Target, antibiotic biosynthesis monooxygenase (the sequence may be one domain of it): MFLLVAHFRDDRPDGAAGTGEPEVPSPAELLAAAPECRWLRYARSTEDVRRRVLVAEFGTAADYRAALSPFHVRESVVPWLSTADVAWTGLSEVLLSADGGSVDRHVPTVDPDGG
Starting design, an antibody Fv with VH and VL each numbered sequentially: VH: EVQLQQSGPELVQPGASVKISCKTSGYTFTKSYMHWVKQSHGKSLEWIGGINTVTGKPSYKQSFKDKATLTVDKSSSTAYMELNSLTSEDSAVYYCATDDTAYWGQGTLVTVSA VL: DILLTQSPAILSVSPGERVSFSCRASQSFLQLIHWFQQRINGSPRLLIEYVDKLQSGIPSRFSGSGSGTDFTLTINSVESEDIADYYCQQYFGISLTFGSGTKLEIK

The two are predicted to dock like this:
Amino acid sequence: MFLLVAHFRDDRPDGAAGTGEPEVPSPAELLAAAPECRWLRYARSTEDVRRRVLVAEFGTAADYRAALSPFHVRESVVPWLSTADVAWTGLSEVLLSADGGSVDRHVPTVDPDGG
Amino acid sequence: EVQLQQSGPELVQPGASVKISCKTSGYTFTKSYMHWVKQSHGKSLEWIGGINTVTGKPSYKQSFKDKATLTVDKSSSTAYMELNSLTSEDSAVYYCATDDTAYWGQGTLVTVSA
Amino acid sequence: DILLTQSPAILSVSPGERVSFSCRASQSFLQLIHWFQQRINGSPRLLIEYVDKLQSGIPSRFSGSGSGTDFTLTINSVESEDIADYYCQQYFGISLTFGSGTKLEIK
């Protein structure tokens, strides 16, 4: 069980009359539609409307890579993810999950120092 | 059996143009992108651009946008790359590759005489 | 832009040794790394797609691993036919980025 977490700063001018720009970027909608994406949240900071966060869950790291592999997804989603704040963005393995009082602990499967 | 068959080697003079073909077989040509890649002698691979084989819309690396022109012929399942205004720096092997990069042409050597 | 840094430039090993090739990506969340073999006068040959998925027809002595920004191609027991240049590659949308390559030599 893996989470993609990506942080963005939306520098679009606020208050520009007639901009018409969508609140949710179309790459986020494309990623949300991927069969390998279990769920996705794209959120706006309650403290600064320009700060955005994406959180999405995949079953495996391979599922995450499969979600990005179709050409129409790679064309828009990969460049969009590349604009994220590198210091706060990455793929993480879930160690603890909870749903409605049901708590699950997960044994790590990825060892970056394995050898 | 997927095959990408490229046109033969070219020996050309500076300032000339060359058009390289990449004829495909054994898969559905109109799936995604066909890529073109340059490899100068003793150097790494460099992406030139790719072309949407459904719409015919090309995309280029910025350094090649005035050098290369990518086209496709859907009826013959063939991709083309034209290189214009050739200089000695354009002497290289040029490859076509499928979008998944699993299949590559045999390469086309272009030599621009000094 | 995405940069792929390969090191070292040359690996020199004896037959039967385990060898590993290093590829470092400039961005930690992109894990769209492919590995290629190119023998002298040959076209690139895809070995590993998407970090760790072995291509059909590639010997099982080849494996891929990595996460974050650090990716590795491994040959468990090097054979003489493995003498080649090895490249990593990543997608950036529809564009491709290649590493500078690592040459494998047999002592």
Every structure and every verdict on binding below is computed from predicted models; nothing here has been measured.

**Trial 1: VL Gln31 to Asp, VL Gly93 to Lys**

The starting design is the current lead. This mutant carries two VL substitutions. Gln31, in CDR-L1, lies against the target's Tyr64 and Arg65 and hydrogen-bonds to Arg65. Gly93, in CDR-L3, makes a backbone hydrogen bond to the target's Arg74.

Predicted binding is far weaker, and the current lead stays. The model gives no pose reliable enough to show what Asp31 or Lys93 touches. One plausible factor is that Lys93 brings a positive charge close to Arg74, but the pair cannot be separated, so Asp31 is not individually at fault.

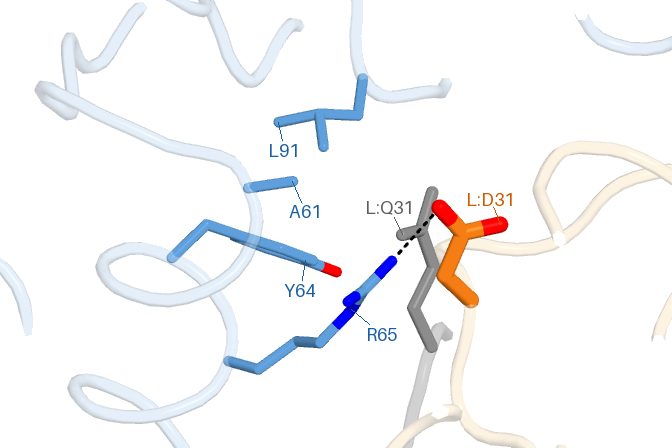
VL Gln31 to Asp near the target's Tyr64 and Arg65, with the old side chain in gray, the new one in orange and the target's residues in blue. The close-ups each come from a single predicted structure, whose polar contacts are dashed; the text follows the consensus of the predictions, so the two can differ.

**Trial 2: VL Gln27 to Met**

VL Gln27, in CDR-L1, rests against the target's Ser82. The substitution exchanges its polar amide for a flexible, nonpolar side chain of similar length.

The predicted effect is positive, and this mutant becomes the current lead. Met27 keeps the contact with Ser82, while the neighboring VL Leu32 now also reaches the target's Arg74. A likely reason is that Met can be buried without leaving an amide short of hydrogen-bond partners.

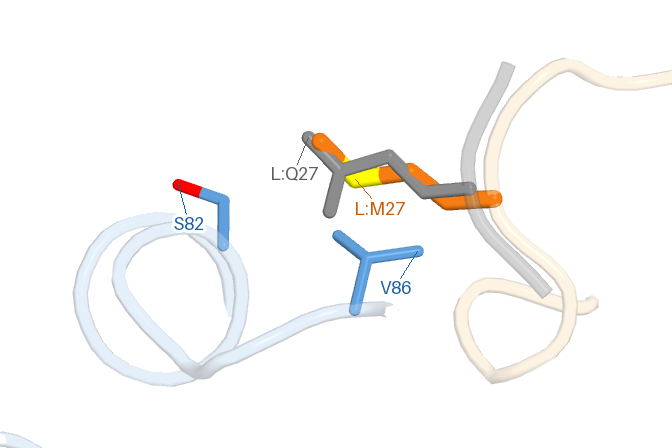
VL Gln27 to Met beside the target's Ser82 and Val86.

**Trial 3: VL Leu30 to Asn, VL Gly93 to Val**

Leu30, in CDR-L1, sits against the target's Val78. Gly93 again contributes its backbone hydrogen bond to Arg74. The mutant makes the first side chain polar and gives the second position a branched, nonpolar one.

These substitutions together are expected to hurt badly, so the lead is unchanged. No dependable pose emerges, and the new contacts cannot be read. Asn30 would be a poorer match for Val78 than Leu, which may contribute, but the added bulk at position 93 may matter as much.

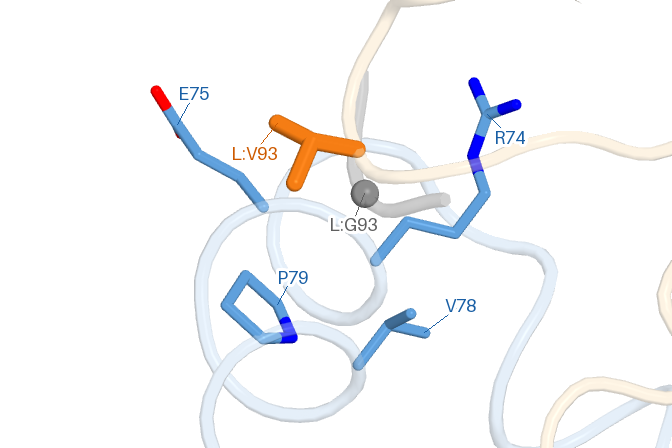
VL Gly93 to Val near the target's Arg74, Glu75, Val78 and Pro79.

**Trial 4: VL Ile94 to Thr**

VL Ile94, in CDR-L3, touches the target's Phe71 and Glu75. Thr is also branched, but slightly smaller, and it carries a hydroxyl.

Predicted binding is essentially unchanged, and the current lead is kept. Thr94 touches the same two residues. The similar size of the two side chains probably explains why the contacts survive.

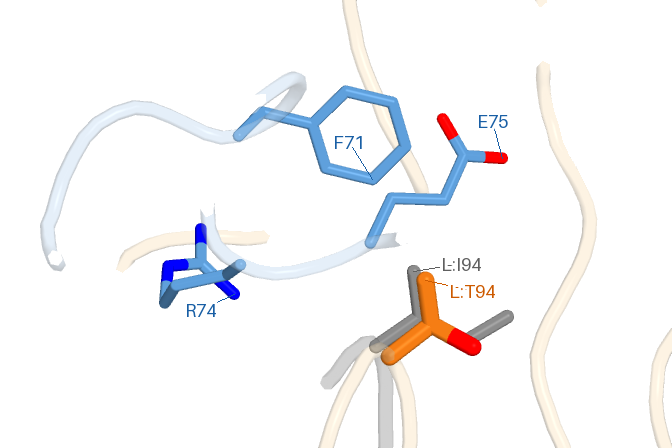
VL Ile94 to Thr beside the target's Phe71 and Glu75.

**Trial 5: VL Tyr50 to Leu, VL Tyr91 to Leu**

Two tyrosines are replaced at once. Tyr50, in CDR-L2, packs against the target's Arg65 and Ser69 and makes a backbone hydrogen bond to Arg65. Tyr91, in CDR-L3, packs against Arg74.

Predicted binding is stronger, and the double mutant becomes the current lead. Leu50 keeps only Ser69, Leu91 keeps Arg74, and VL Phe92 gains the target's Val78. Since position 50 loses contacts, the list does not really explain the improvement, nor does it show which substitution matters more.

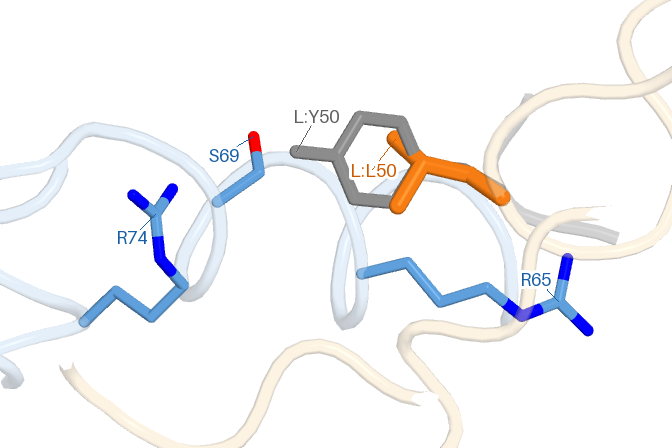
VL Tyr50 to Leu near the target's Arg65, Ser69 and Arg74.

**Trial 6: VL Ser28 to Leu, VL Gly93 to Leu**

In the current lead, VL Ser28 of CDR-L1 only grazes the target's Thr89 and Gly90, and Gly93 holds Arg74 through its backbone. Both positions receive a larger, nonpolar side chain.

The predicted effect is strongly negative, and the lead stands. Leu28 finds no lasting partner on the target. Leu93 keeps the backbone hydrogen bond and adds Val78 and Pro79, and VL Leu50 gains Arg65. Meanwhile, VL Met27 loses Ser82 and Val86, and VL Phe29 loses Gly90. The extra bulk may be pushing the CDR-L1 contacts away, though either substitution could be responsible.

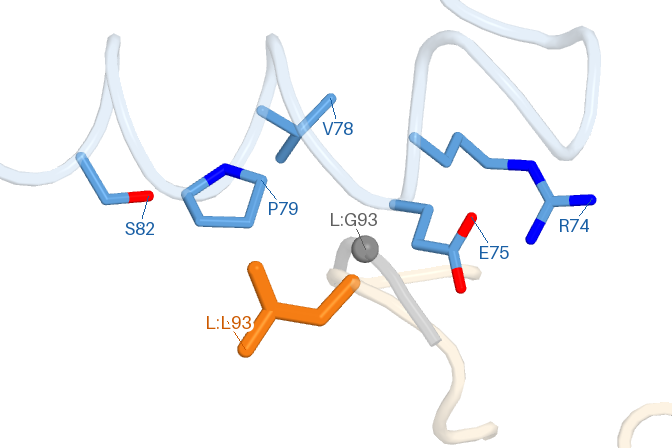
VL Gly93 to Leu near the target's Arg74, Val78 and Pro79.

**Trial 7: VH Tyr33 to Phe, VL Val51 to Ile**

VH Tyr33, in CDR-H1, packs against the target's Phe71. VL Val51, in CDR-L2, packs against Arg65. The first substitution removes a hydroxyl; the second adds one carbon.

There is no meaningful change in predicted binding, so the current lead remains. Phe33 still meets Phe71, Ile51 still meets Arg65, and VL Leu50 gains contact with Arg65. The tyrosine hydroxyl seems to contribute little, although two small opposing effects could also cancel out.

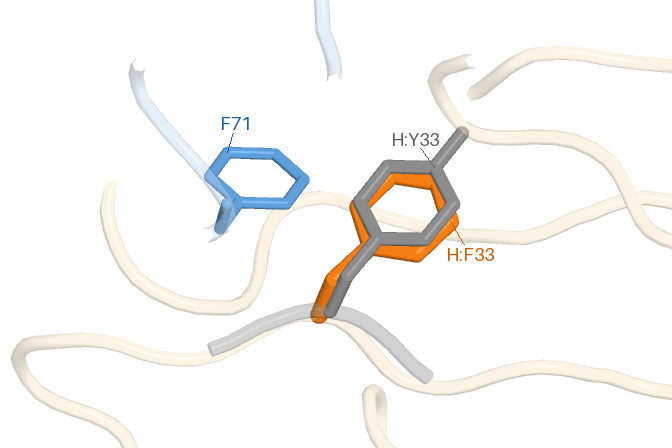
VH Tyr33 to Phe against the target's Phe71.

**Trial 8: VL Leu30 to Ser, VL Val51 to Phe**

In the current lead, VL Leu30 packs against the target's Ser82, and VL Val51 lies on Arg65. The mutant shrinks the first side chain to a small polar one and enlarges the second to an aromatic ring.

Predicted binding is much weaker, and the lead is not replaced. Ser30 makes only marginal contact with Tyr64 and Val78, Phe51 stays on Arg65, and VL Phe29 loses Gly90. The lost nonpolar bulk at position 30 is a reasonable suspect, but a contribution from Phe51 cannot be excluded.

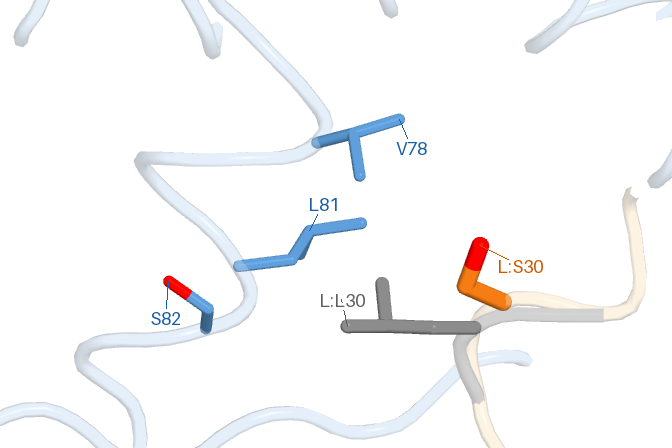
VL Leu30 to Ser near the target's Val78, Leu81 and Ser82.

**Trial 9: VL Gly93 to Tyr**

Here VL Gly93 changes alone. Its one listed contact is the backbone hydrogen bond to the target's Arg74, and the substitution adds a large aromatic side chain.

The mutant is expected to bind less well, and the current lead is retained. Tyr93 preserves the hydrogen bond and packs against Arg74, Glu75, Val78 and Pro79. VL Leu50 gains Arg65, and VL Phe92 gains a backbone hydrogen bond to Arg74. Against this, Met27 loses Ser82 and Val86, and Phe92 loses Ser82. The likely lesson is that a bulky residue can win contacts of its own while displacing its neighbors'.

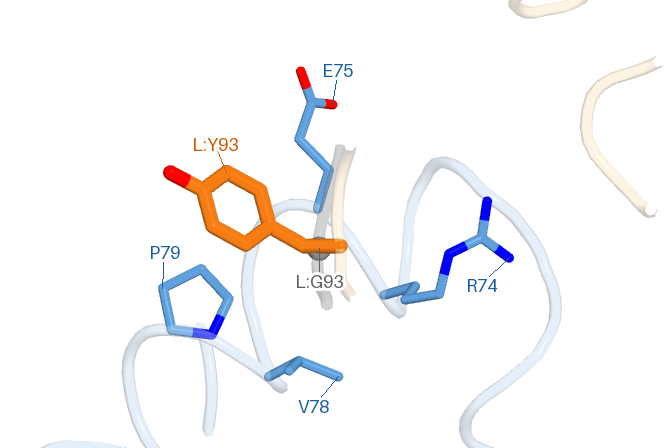
VL Gly93 to Tyr near the target's Arg74, Glu75, Val78 and Pro79.

**Trial 10: VH Tyr33 to Lys**

VH Tyr33 packs against the target's Phe71. Lys is long enough to reach the same surface, but it brings a positive charge in place of the ring.

The substitution is expected to hurt, leaving the lead as it was. Lys33 still touches Phe71. Elsewhere, Phe29 gains Ser82 and Leu50 gains Arg65, while Met27 loses Val86, Phe29 loses Gly90 and Leu91 loses Arg74. A charged group probably gains little from a nonpolar partner such as Phe71.

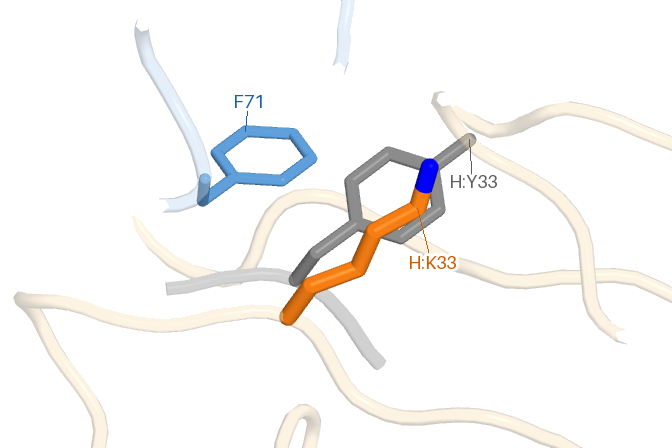
VH Tyr33 to Lys against the target's Phe71.

**Trial 11: VH Tyr33 to Val, VL Gln31 to Glu**

VH Tyr33 still rests on the target's Phe71. VL Gln31 packs against Arg65 and hydrogen-bonds to it. The mutant puts a smaller nonpolar side chain at the first position and a negatively charged one, of nearly the same size as Gln, at the second.

The predicted effect is positive, and this mutant becomes the current lead. Val33 keeps Phe71, and Glu31 forms a salt bridge with Arg65 while still packing on it. VL Leu50 gains Arg65, and VL Ile94 loses Glu75. The new charge pairing is an attractive explanation, but the gain belongs to the pair.

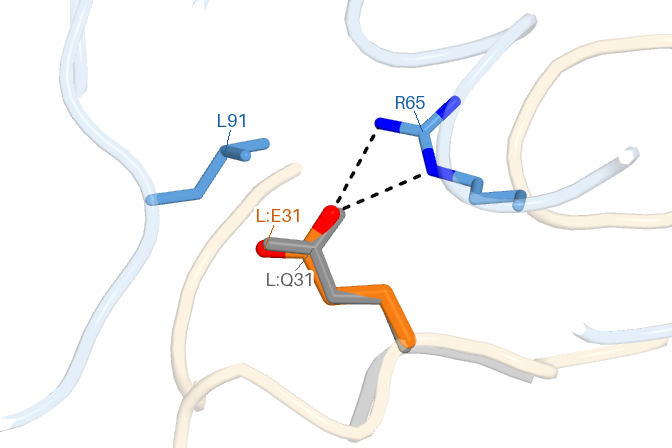
VL Gln31 to Glu beside the target's Arg65.

**Trial 12: VH Ala102 to Glu, VL Ile94 to Thr**

VH Ala102, in CDR-H3, has no stable contact with the target. VL Ile94 now packs against Phe71 alone.

Predicted binding is about level with the current lead, which is kept. Glu102 finds no stable partner either, while Thr94 touches both Phe71 and Glu75. A charge that meets nothing on the target would be expected to add little, which fits the result.

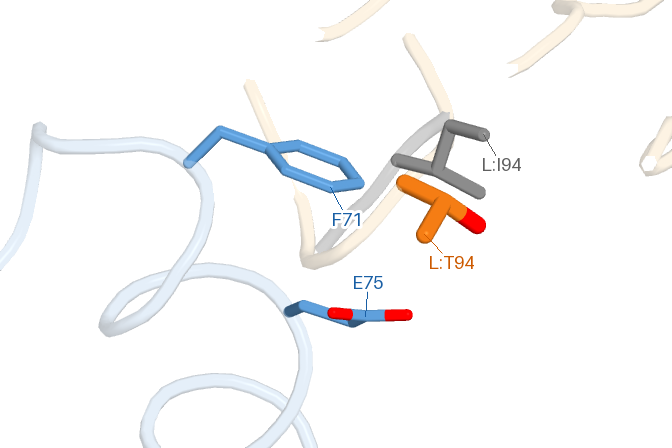
VL Ile94 to Thr beside the target's Phe71 and Glu75.

**Trial 13: VL Leu30 to Ser, VL Glu31 to Ala**

In the current lead, VL Leu30 packs against the target's Val78, Leu81 and Ser82, and VL Glu31 packs on Arg65 and forms a salt bridge with it. Both side chains are cut short.

Predicted binding is weaker, and the lead holds. Ser30 has no stable target contact, and Ala31 scarcely meets Arg65. Losing nonpolar bulk and a charge pairing together plausibly accounts for the drop, without showing how much each contributes.

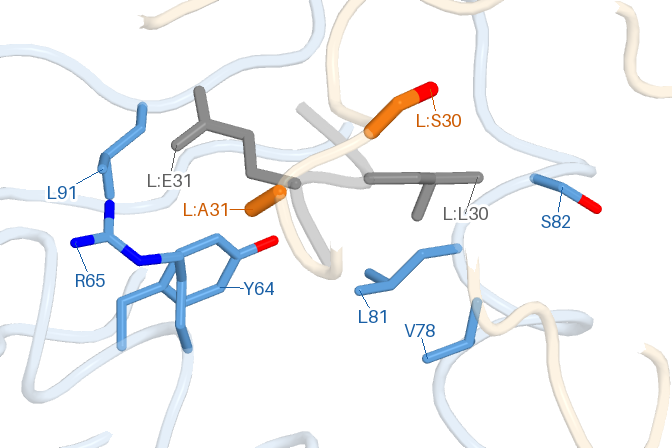
VL Leu30 to Ser and VL Glu31 to Ala near the target's Arg65, Val78, Leu81 and Ser82.

**Trial 14: VL Leu32 to Asn, VL Leu50 to Tyr**

VL Leu32, in CDR-L1, packs against the target's Arg65, Leu68 and Arg74. VL Leu50 packs against Arg65 and Ser69. The mutant makes position 32 polar and returns position 50 to its original Tyr.

The predicted effect is severely negative, and the current lead stays. The binder shifts on the target: Asn32 has no stable contact, Tyr50 keeps only Arg65, Leu30 loses Val78 and Ser82, and Phe29 picks up Leu4. The loss of a nonpolar side chain at position 32 may help unseat the loop, but Tyr50 could share the blame.

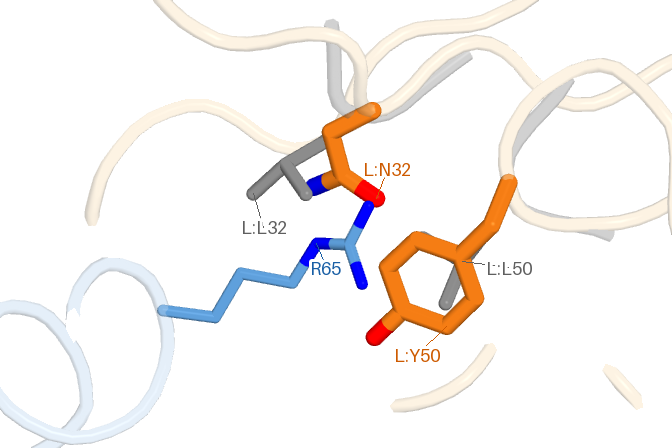
VL Leu50 to Tyr and VL Leu32 to Asn near the target's Arg65, with the old binder laid onto the new pose.

**Trial 15: VL Ile94 to Thr**

The substitution is now made alone in the current lead, where VL Ile94 packs against the target's Phe71.

Predicted binding stays level, so the lead is not replaced. Thr94 keeps Phe71 and adds Glu75. That extra contact brings no visible benefit, and the contacts do not say why.

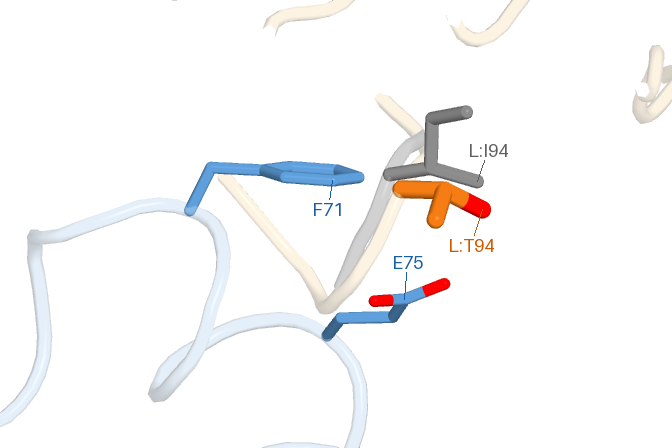
VL Ile94 to Thr beside the target's Phe71 and Glu75.

**The final design**

The overall best is the mutant from trial 11, which combines VH Tyr33 to Val with VL Gln27 to Met, Gln31 to Glu, Tyr50 to Leu and Tyr91 to Leu. Its predicted binding is far stronger than that of the starting design, and its modelled interface is moderately confident.

Final design: VH: EVQLQQSGPELVQPGASVKISCKTSGYTFTKSVMHWVKQSHGKSLEWIGGINTVTGKPSYKQSFKDKATLTVDKSSSTAYMELNSLTSEDSAVYYCATDDTAYWGQGTLVTVSA VL: DILLTQSPAILSVSPGERVSFSCRASMSFLELIHWFQQRINGSPRLLIELVDKLQSGIPSRFSGSGSGTDFTLTINSVESEDIADYYCQQLFGISLTFGSGTKLEIK

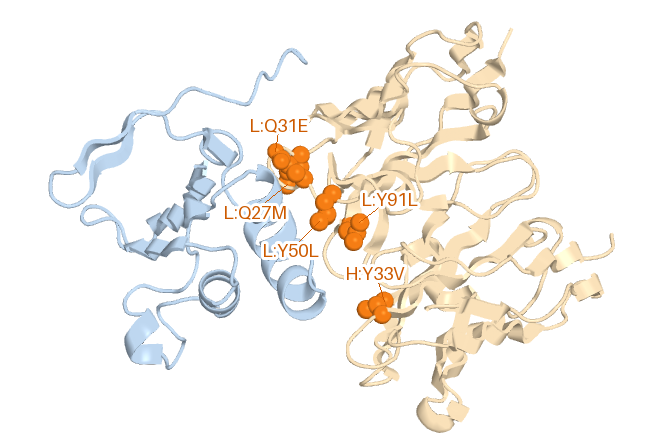
The whole final complex, with the target in pale blue, the binder in pale orange and the side chains that differ from the start as orange spheres.

**What this target wants from a binder**

The predictions favor a mostly nonpolar VL surface with acidic groups placed at the target's arginines. In CDR-L1, Met is preferred to Gln at position 27. Leu at positions 30 and 32 looks worth keeping, since every mutant with a polar replacement there is predicted to be weaker, though always alongside another substitution. Glu31 suits Arg65, with the same caution. VL Asp52 and VH Asp99 form modelled salt bridges with Arg65 and Arg74, but neither was varied.

Leu at VL positions 50 and 91 is favored as a pair. VL Gly93 is best left small: Tyr alone weakens predicted binding, and Lys, Val and Leu all appear in much weaker pairs. VL position 94 tolerates Ile or Thr. At VH position 33, facing Phe71, the predictions favor an uncharged side chain over Lys. The main things to avoid are bulk at VL 93, polar residues at VL 30 and 32, and positive charge at VH 33.